The target is an MmcQ/YjbR family DNA-binding protein, or possibly one domain of it. The site is a mostly helical surface where leucines and a tyrosine lie among acidic and polar side chains.

Target sequence: MTISELLLYCMAKPGAEQSVHSDWKATQIKVADVLFALVKEVEDKRPAVSLKASPELAELLREQHVDIRPSRHLNKAHWSTVFLDGSLPDSQIYYLVDASYQQAVRLLSEPTRQQLSR

Starting design, an 86-residue minibinder: SRKRRIIRRYLILGRYYADFLQHAEVSPRERRRLRRQFRRGIRRLERLIASADPDAIRKGRRILRLLRRIYDYLSNGSPLSPFRLQ

Modelled complex:
């Protein structure tokens, strides 16, 4: 999967907005100011995305996949870095994006959730 | 206890893959890898339950049904119906 393909998928999520984090040289993708993806063109010389999951699931996924590692910049209990050029099928990366997005939406107030396009 | 922690980890992985596999396709190579992984997990969980306390046995049997359903789906395409554990 390419960075461009990943960005297109993330930005297709209702209410998704992106901005650059200059210190981390990364693209932040948020819904109503809640981060759900952190995209880096180069993380250890590889394209990557950091995504959120429950701490228990994140730990288990990192044990199952060499290409899923603790985030360098975000809370390591919840955030894992997924390498886009690794062994994970694209469908699994998209699933993890969807799961991360839904966690962010769950934090929003009911009025804010109702304002999102479906 | 250590046994209950291990049993909970199988629950978390089982629920994750059941949901993922209902919404996505995987390559024949990944399907074979997952099938082998679940077969080994089922055998390990069966051995673990054989020496556990009654509460751990009840939870373990529910999780075994989940893992076996995933294994059957990966092996022969048997339906992967929603499975809910509390």
């Amino acid at each position: 999967m390419t960075i461009s393909e990943l960005l297109l998928y993330c930005m297709a999520k209702p209410g998704a907005e992106q901005s650059v984090h200059s210190d981390w040289k990364a693209t932040q993708i948020k819904v109503a100011d809640v981060l759900f993806a952190l995209v880096k063109e180069v993380e250890d010389k590889r394209p990557a995305v950091s995504l959120k999951a429950s701490p228990e699931l994140a730990e288990l996924l990192r044990e199952q996949h060499v290409d899923i590692r603790p985030s360098r910049h975000l809370n390591k209990a919840h955030w894992s870095t997924v390498f886009l050029d690794g062994s994970l099928p694209d469908s699994q990366i998209y699933y993890l994006v969807d799961a991360s997005y839904q966690q962010a939406v769950r934090l929003l107030s009911e009025p804010t959730r109702q304002q999102l396009s479906r | 206890s250590r046994k209950r922690r291990i049993i909970r980890r199988y629950l978390i992985l089982g629920r994750y893959y059941a949901d993922f596999l209902q919404h996505a396709e995987v390559s024949p190579r990944e399907r074979r890898r997952l099938r082998r992984q679940f077969r080994r997990g089922i055998r390990r969980l069966e051995r673990l339950i054989a020496s556990a306390d009654p509460d751990a046995i009840r939870k373990g049997r529910r999780i075994l049904r989940l893992l076996r359903r995933i294994y059957d789906y990966l092996s022969n395409g048997s339906p992967l119906s929603p499975f809910r554990l509390q």

All structures and outcomes here are computed rather than measured, so every statement about binding is a prediction. The binder's first helix supplies most of the starting interface. Each mutant is made from the best design so far and compared with it, and every change is to a binder residue.

Q: Classify the predicted effect of I12A, Y17F and F20Q on binding as increased, decreased or unchanged.

A: Decreased, sharply. In the first helix, I12 lies against target E56, L57 and L60, Y17 hydrogen-bonds to target H65, and F20 covers target S91, Q92 and Y95. The mutant cannot be placed reliably. Lost nonpolar bulk and a missing hydroxyl are plausible causes, but their effects cannot be separated.

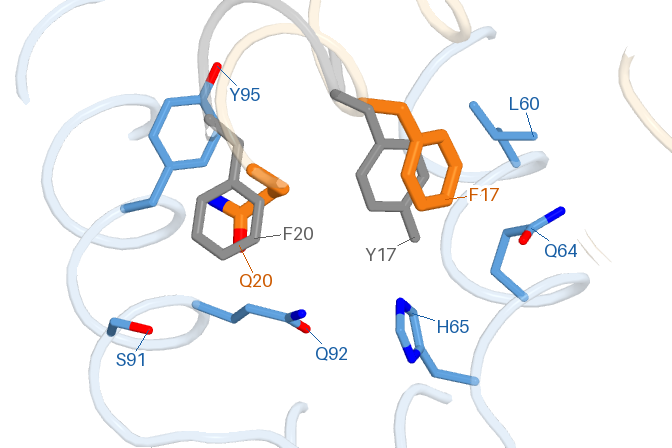
F20Q and Y17F near target L60, Q64, H65, S91, Q92 and Y95, with old side chains gray, new ones orange and target residues blue. In every panel, a dashed line is a polar contact in that particular model; the discussion ignores those that don't recur across predictions.

Q: Might the R8K, R9Y, Q37H mutant be expected to bind more poorly?

A: Yes, poorer binding is expected. Binder R8 and R9 form salt bridges with target E56 and E63, while Q37, in the second helix, hydrogen-bonds to target Q64. No dependable binding mode emerges. Lysine keeps its charge, whereas tyrosine cannot form a salt bridge, which may contribute.

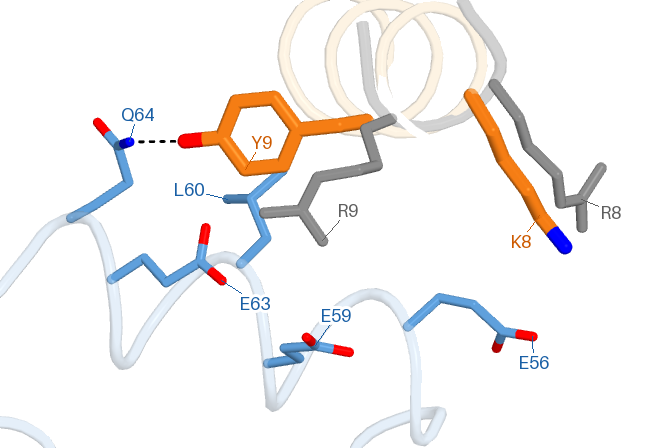
R9Y and R8K near target E56, L60 and E63.

Q: Sort R8H, R9I and F20N together into one predicted bin: stronger binder, weaker binder or no change.

A: Much weaker binder. Both arginines that pair with target glutamates disappear, and a small amide replaces the ring against target Y95. The mutant's placement is uncertain, but it probably gives up both charge pairing and nonpolar packing.

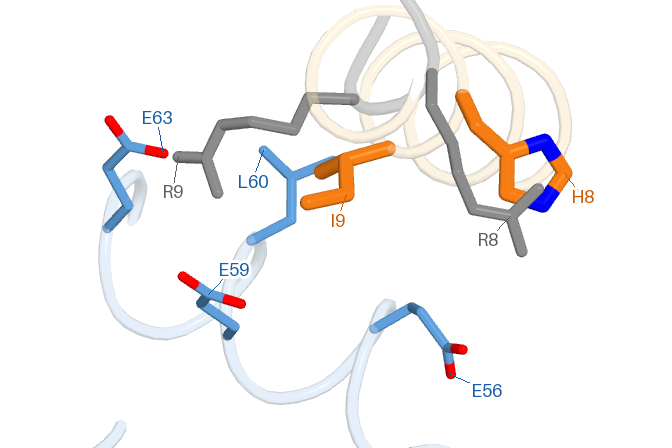
R9I and R8H near target E56, L60 and E63.

Q: Categorise the prediction for R5A, I12V and D19I: affinity-enhancing, affinity-reducing or affinity-neutral.

A: Strongly affinity-reducing. Binder R5 has no lasting contact, but I12 meets target L57 and L60, and D19 hydrogen-bonds to target Y95. Valine is shorter at 12, and an isoleucine side chain at 19 cannot hydrogen-bond. Without a trustworthy complex, either remains a possible cause.

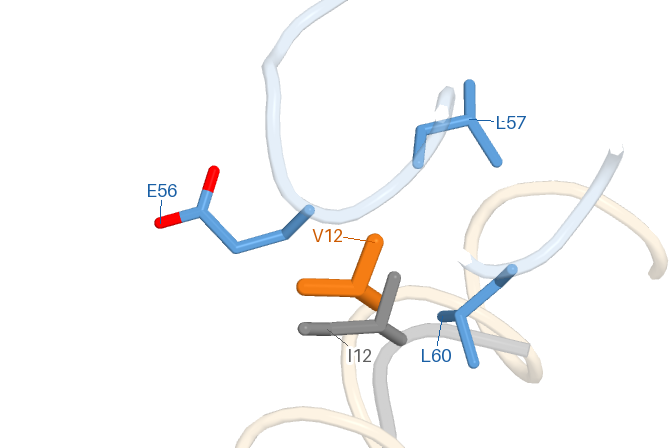
I12V beside target E56, L57 and L60.

Q: With H23K, A24S and I57R, is predicted binding increased, decreased or unchanged?

A: Increased, and all three changes are carried forward. At the end of the first helix, K23 grazes target Y95, where H23 has no regular partner. Loop residue S24 keeps alanine's light contact with target S91 and also brushes Y95. Position 57, in the third helix, engages the target in neither form. Such faint contacts do not clearly explain the gain.

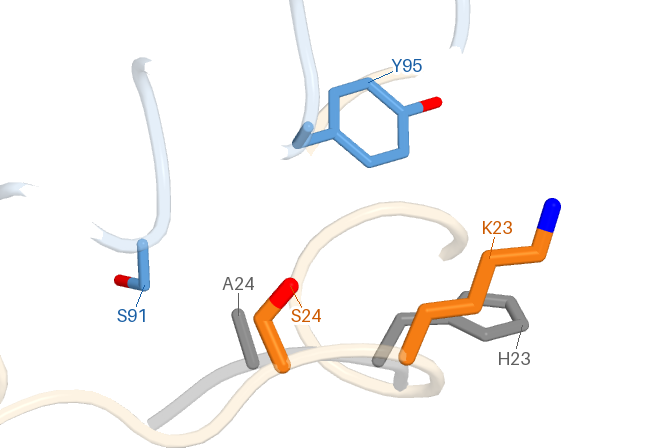
A24S and H23K near target S91 and Y95.

Q: Might K3R, Y16F and L21F be expected to weaken binding?

A: Yes, far poorer binding is expected. Binder K3 and L21 have no persistent contacts, but Y16 nestles among target L57, L61, Y95 and L96 and hydrogen-bonds to Q92. Losing its hydroxyl is a likely cost, although the mutant has no settled pose and the other changes could matter.

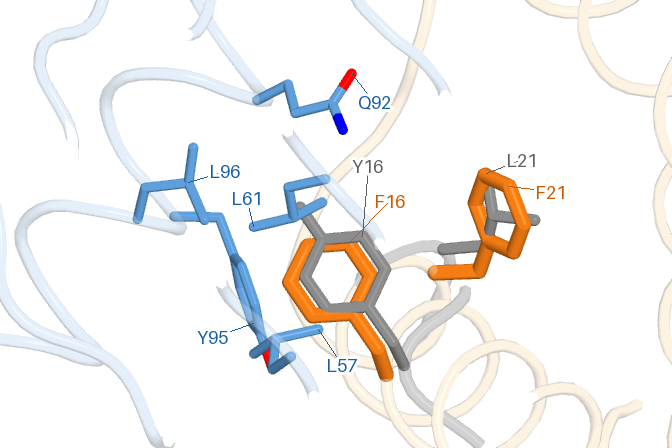
Y16F and L21F with target L57, L61, Q92, Y95 and L96.

Q: Which predicted bin fits Y16F with D19L: stronger binder, weaker binder or no change?

A: Much weaker binder. The changes remove the groups that hydrogen-bond to target Q92 and Y95, and no convincing complex results. Both replacements are hydrophobic, suggesting that this patch needs polar partners as well as nonpolar cover.

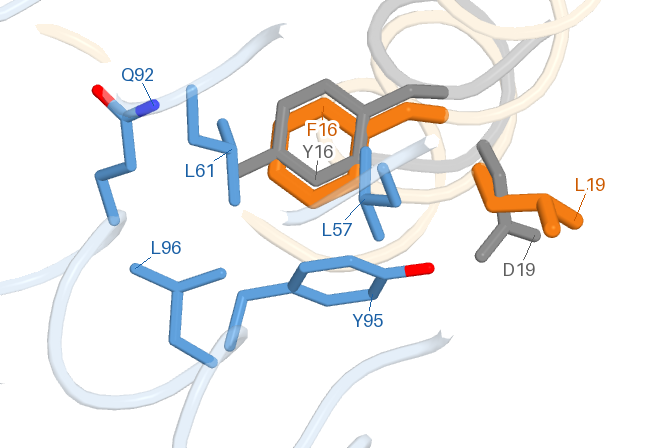
Y16F and D19L with target L57, L61, Q92, Y95 and L96.

Q: Is I12V with F20H predicted to be affinity-enhancing, affinity-reducing or affinity-neutral?

A: Strongly affinity-reducing. Valine offers target L57 and L60 less surface than isoleucine, and histidine offers target Y95 a smaller, more polar ring than phenylalanine. Poorer packing is only an inference, since the new contacts are unresolved.

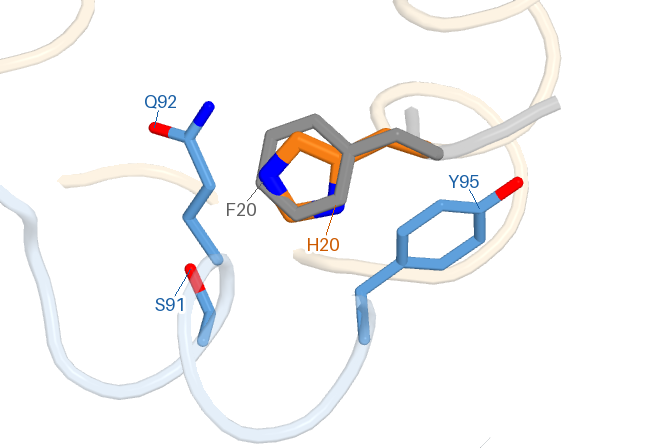
F20H beside target S91, Q92 and Y95.

Q: Classify predicted binding after E25R, Q37K and L67V as increased, decreased or unchanged.

A: Increased, making this the best design so far. Binder Q37 by now only skims target Q64, whereas the longer K37 hydrogen-bonds to it. Loop position 25 goes from a backbone hydrogen bond with target S91 to a light touch, and third-helix position 67 stays off the interface. The lysine's bond may help, but its contribution is not isolated.

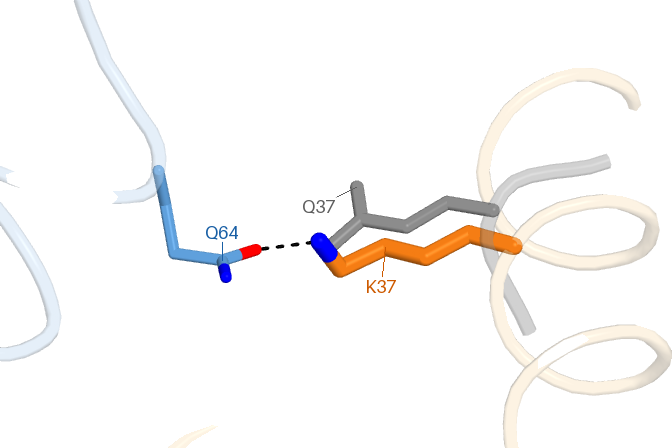
Q37K beside target Q64.

Q: Might the I6Q, I63V mutant be expected to bind more poorly?

A: No; it is predicted to bind better, and both changes are kept. Position 6 in the first helix becomes polar, and position 63 in the third becomes smaller. Neither holds a target contact before or after, so the contacts leave this gain unexplained.

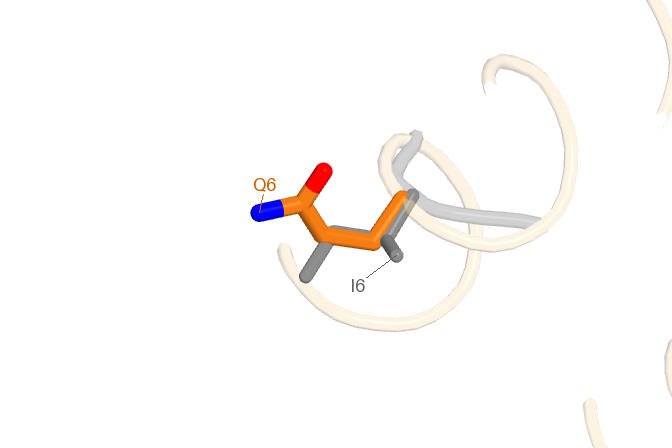
I6Q, with no target residue close enough to draw.

Q: Sort the R15Q, F20L, K37R mutant by prediction: stronger binder, weaker binder or no change.

A: Weaker binder. Binder position 15 remains out of steady contact, and R37 preserves the hydrogen bond to target Q64. L20 still meets target Q92 and Y95 but loses S91, which suggests that leucine covers this patch less well than a flat ring.

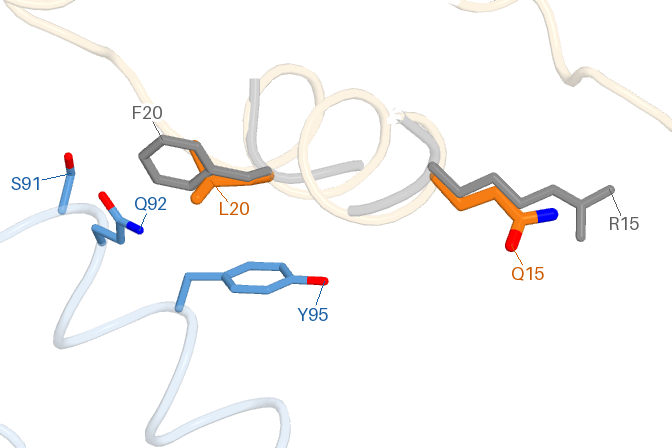
F20L and R15Q with target S91, Q92 and Y95.

Q: Categorise the expected effect of R15Q with R29A: affinity-enhancing, affinity-reducing or affinity-neutral.

A: Roughly affinity-neutral, and the changes are not adopted. These positions, in the first and second helices, have no regular target partner in either design. Their positive charges appear dispensable, which points to the changes at 20 or 37 for the previous loss.

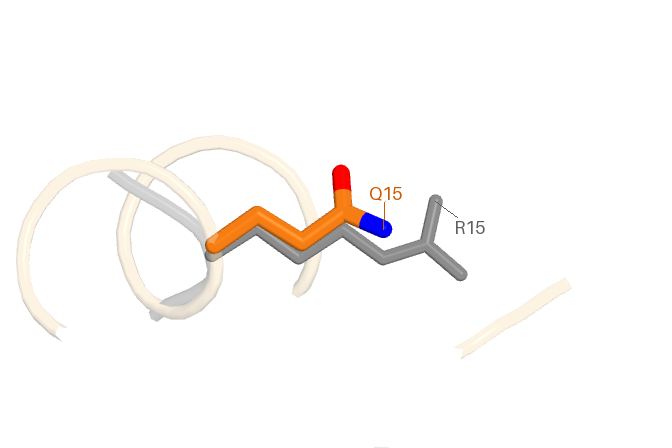
R15Q, with no target residue near enough to show.

Q: Do Y16D and R25H leave predicted binding increased, decreased or unchanged?

A: Greatly decreased. D16 still meets target L57 and Y95 and hydrogen-bonds to the latter, but loses tyrosine's contacts with target L61, L96 and Q92. A short, charged side chain probably suits this leucine-rich patch poorly. Binder R25, now modelled with a backbone hydrogen bond to target S91, also gives way to a histidine that only grazes it.

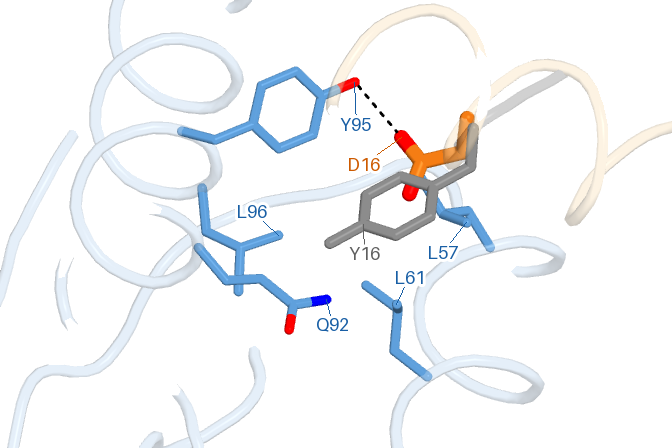
Y16D among target L57, L61, Q92, Y95 and L96.

Q: Might I12Q with L13M be expected to give poorer binding?

A: Yes, much poorer binding is expected. Binder I12 and L13 together press against target E56, L57, L60 and Q64, whereas their replacements keep only faint contact with E56 and L60. Binder R9 also loses target L60, and binder Y16 loses target L96. A polar amide beside a flexible methionine seems to loosen the fit along the helix.

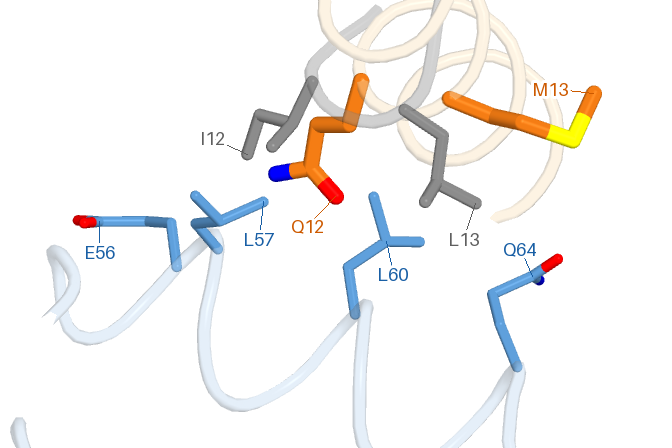
I12Q and L13M against target E56, L57, L60 and Q64.

Q: Are L13V, Y16F and S24N predicted to give a stronger binder, a weaker binder or no change?

A: A much weaker binder. Valine shortens the side chain against target L60 and Q64, phenylalanine cannot hydrogen-bond to target Q92, and asparagine replaces a serine with only marginal contacts. The new arrangement is uncertain. Y16F again accompanies a large loss, implicating the hydroxyl without isolating it.

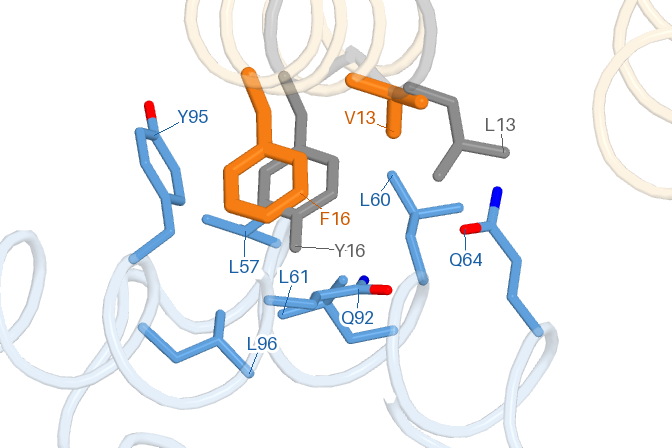
Y16F and L13V near target L57, L60, L61, Q64, Q92 and Y95.

Q: Categorise R15Q, R29A and R33A as modelled: affinity-enhancing, affinity-reducing or affinity-neutral.

A: About affinity-neutral, so the best design so far stands. Binder positions 15 and 29 again lack stable contacts. In the second helix, A33 loses arginine's slight contact with target H65, while binder E30 gains a hydrogen bond to target S91. These arginines seem to contribute little, though the new bond could mask a small cost.

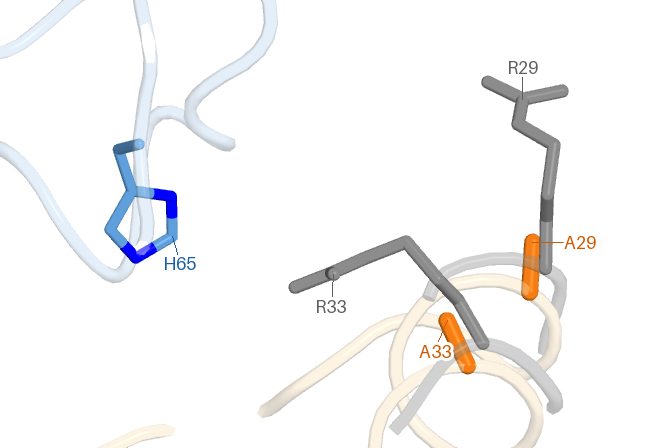
R33A and R29A with target H65.

Q: Classify the predicted effect of R9V, F20L and K37Q on binding: increased, decreased or unchanged.

A: Greatly decreased. Binder V9 still rests on target L60 but loses the salt bridge to E63, L20 again loses target S91, and Q37 only brushes target Q64, where lysine makes a hydrogen bond. Binder Y16 gains packing against target Q92. The drop exceeds that of the earlier F20L mutant, suggesting that the polar contacts at 9, 37 or both matter.

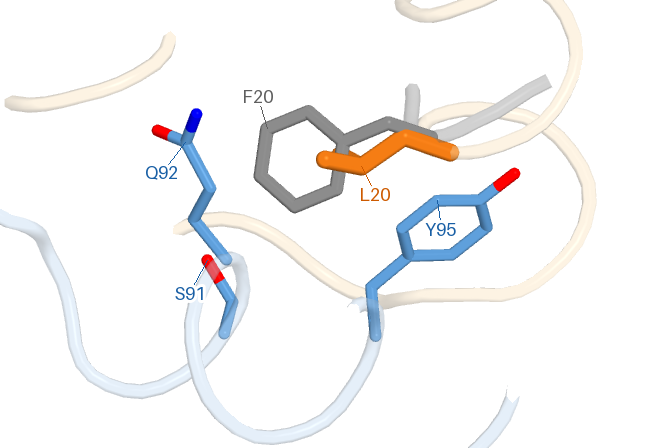
F20L beside target S91, Q92 and Y95.

Q: Might the Y10H, R33A, S81E mutant be expected to bind more poorly?

A: No; predicted binding is similar, and none of the changes is kept. First-helix position 10 and loop position 81 make no sustained contact before or after. Losing the glancing contact between binder R33 and target H65 again appears to cost little.

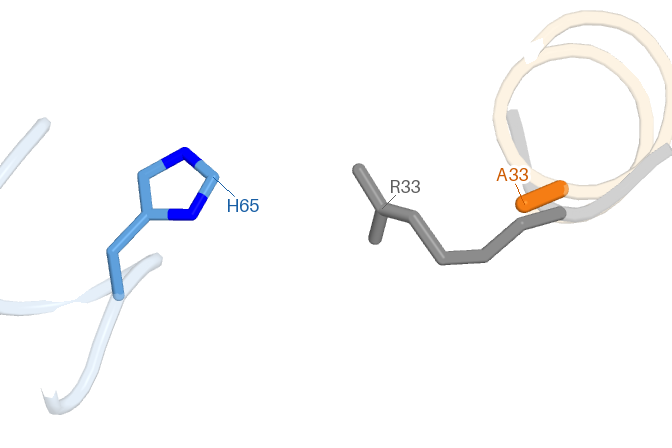
R33A near target H65.

Q: Sort R8G, F20Y and E30M together into one predicted bin: stronger binder, weaker binder or no change.

A: Essentially no change, and the mutant is not adopted. G8 loses the salt bridge to target E56. Y20 keeps phenylalanine's contacts and adds a hydrogen bond to target S91, M30 rests on target P89 as glutamate does, and binder K23 settles against target Y95. The gains may offset the lost bridge, or that bridge may matter little.

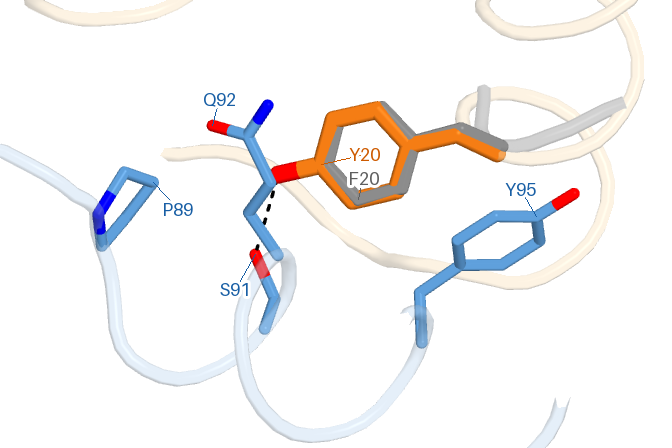
F20Y near target P89, S91, Q92 and Y95.

The overall best design carries I6Q, H23K, A24S, E25R, Q37K, I57R, I63V and L67V. It is predicted to bind far better than the start, with a confidently modelled interface.

Final sequence: SRKRRQIRRYLILGRYYADFLQKSRVSPRERRRLRRKFRRGIRRLERLIASADPDARRKGRRVLRLVRRIYDYLSNGSPLSPFRLQ

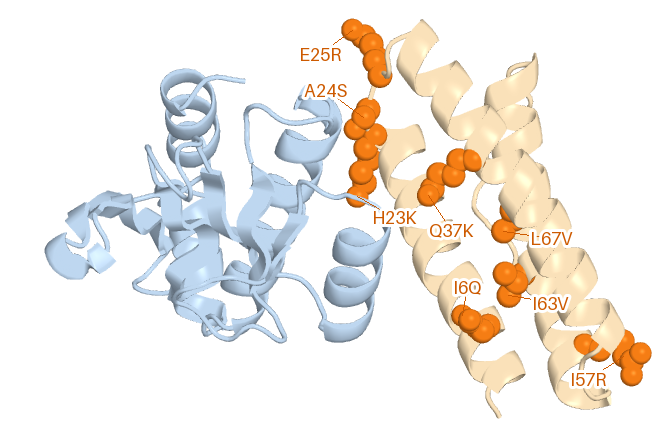
The whole final complex, with the target pale blue, the binder pale orange and side chains that differ from the start as orange spheres.

For this target, the predictions favor keeping the first helix's contact face intact. That means large aliphatic side chains at binder 12 and 13 against target L57 and L60, tyrosine at 16 to reach the leucines and hydrogen-bond to target Q92, and phenylalanine or perhaps tyrosine at 20 over target S91, Q92 and Y95.

Around this core, they favor polar partners: binder D19 for target Y95, binder R9 for target E63 and binder K37 for target Q64. Binder R8, which pairs with target E56, appears more replaceable. Binder R25 and E30 complete the interface at target S91 and P89.

The predictions disfavor shrinking the core side chains, swapping them for small polar ones, or stripping the hydrogen-bonding groups from 16 and 19. The predicted gains come from changes at the rim or away from the interface, and because the changes come in groups, each single-position preference remains an inference.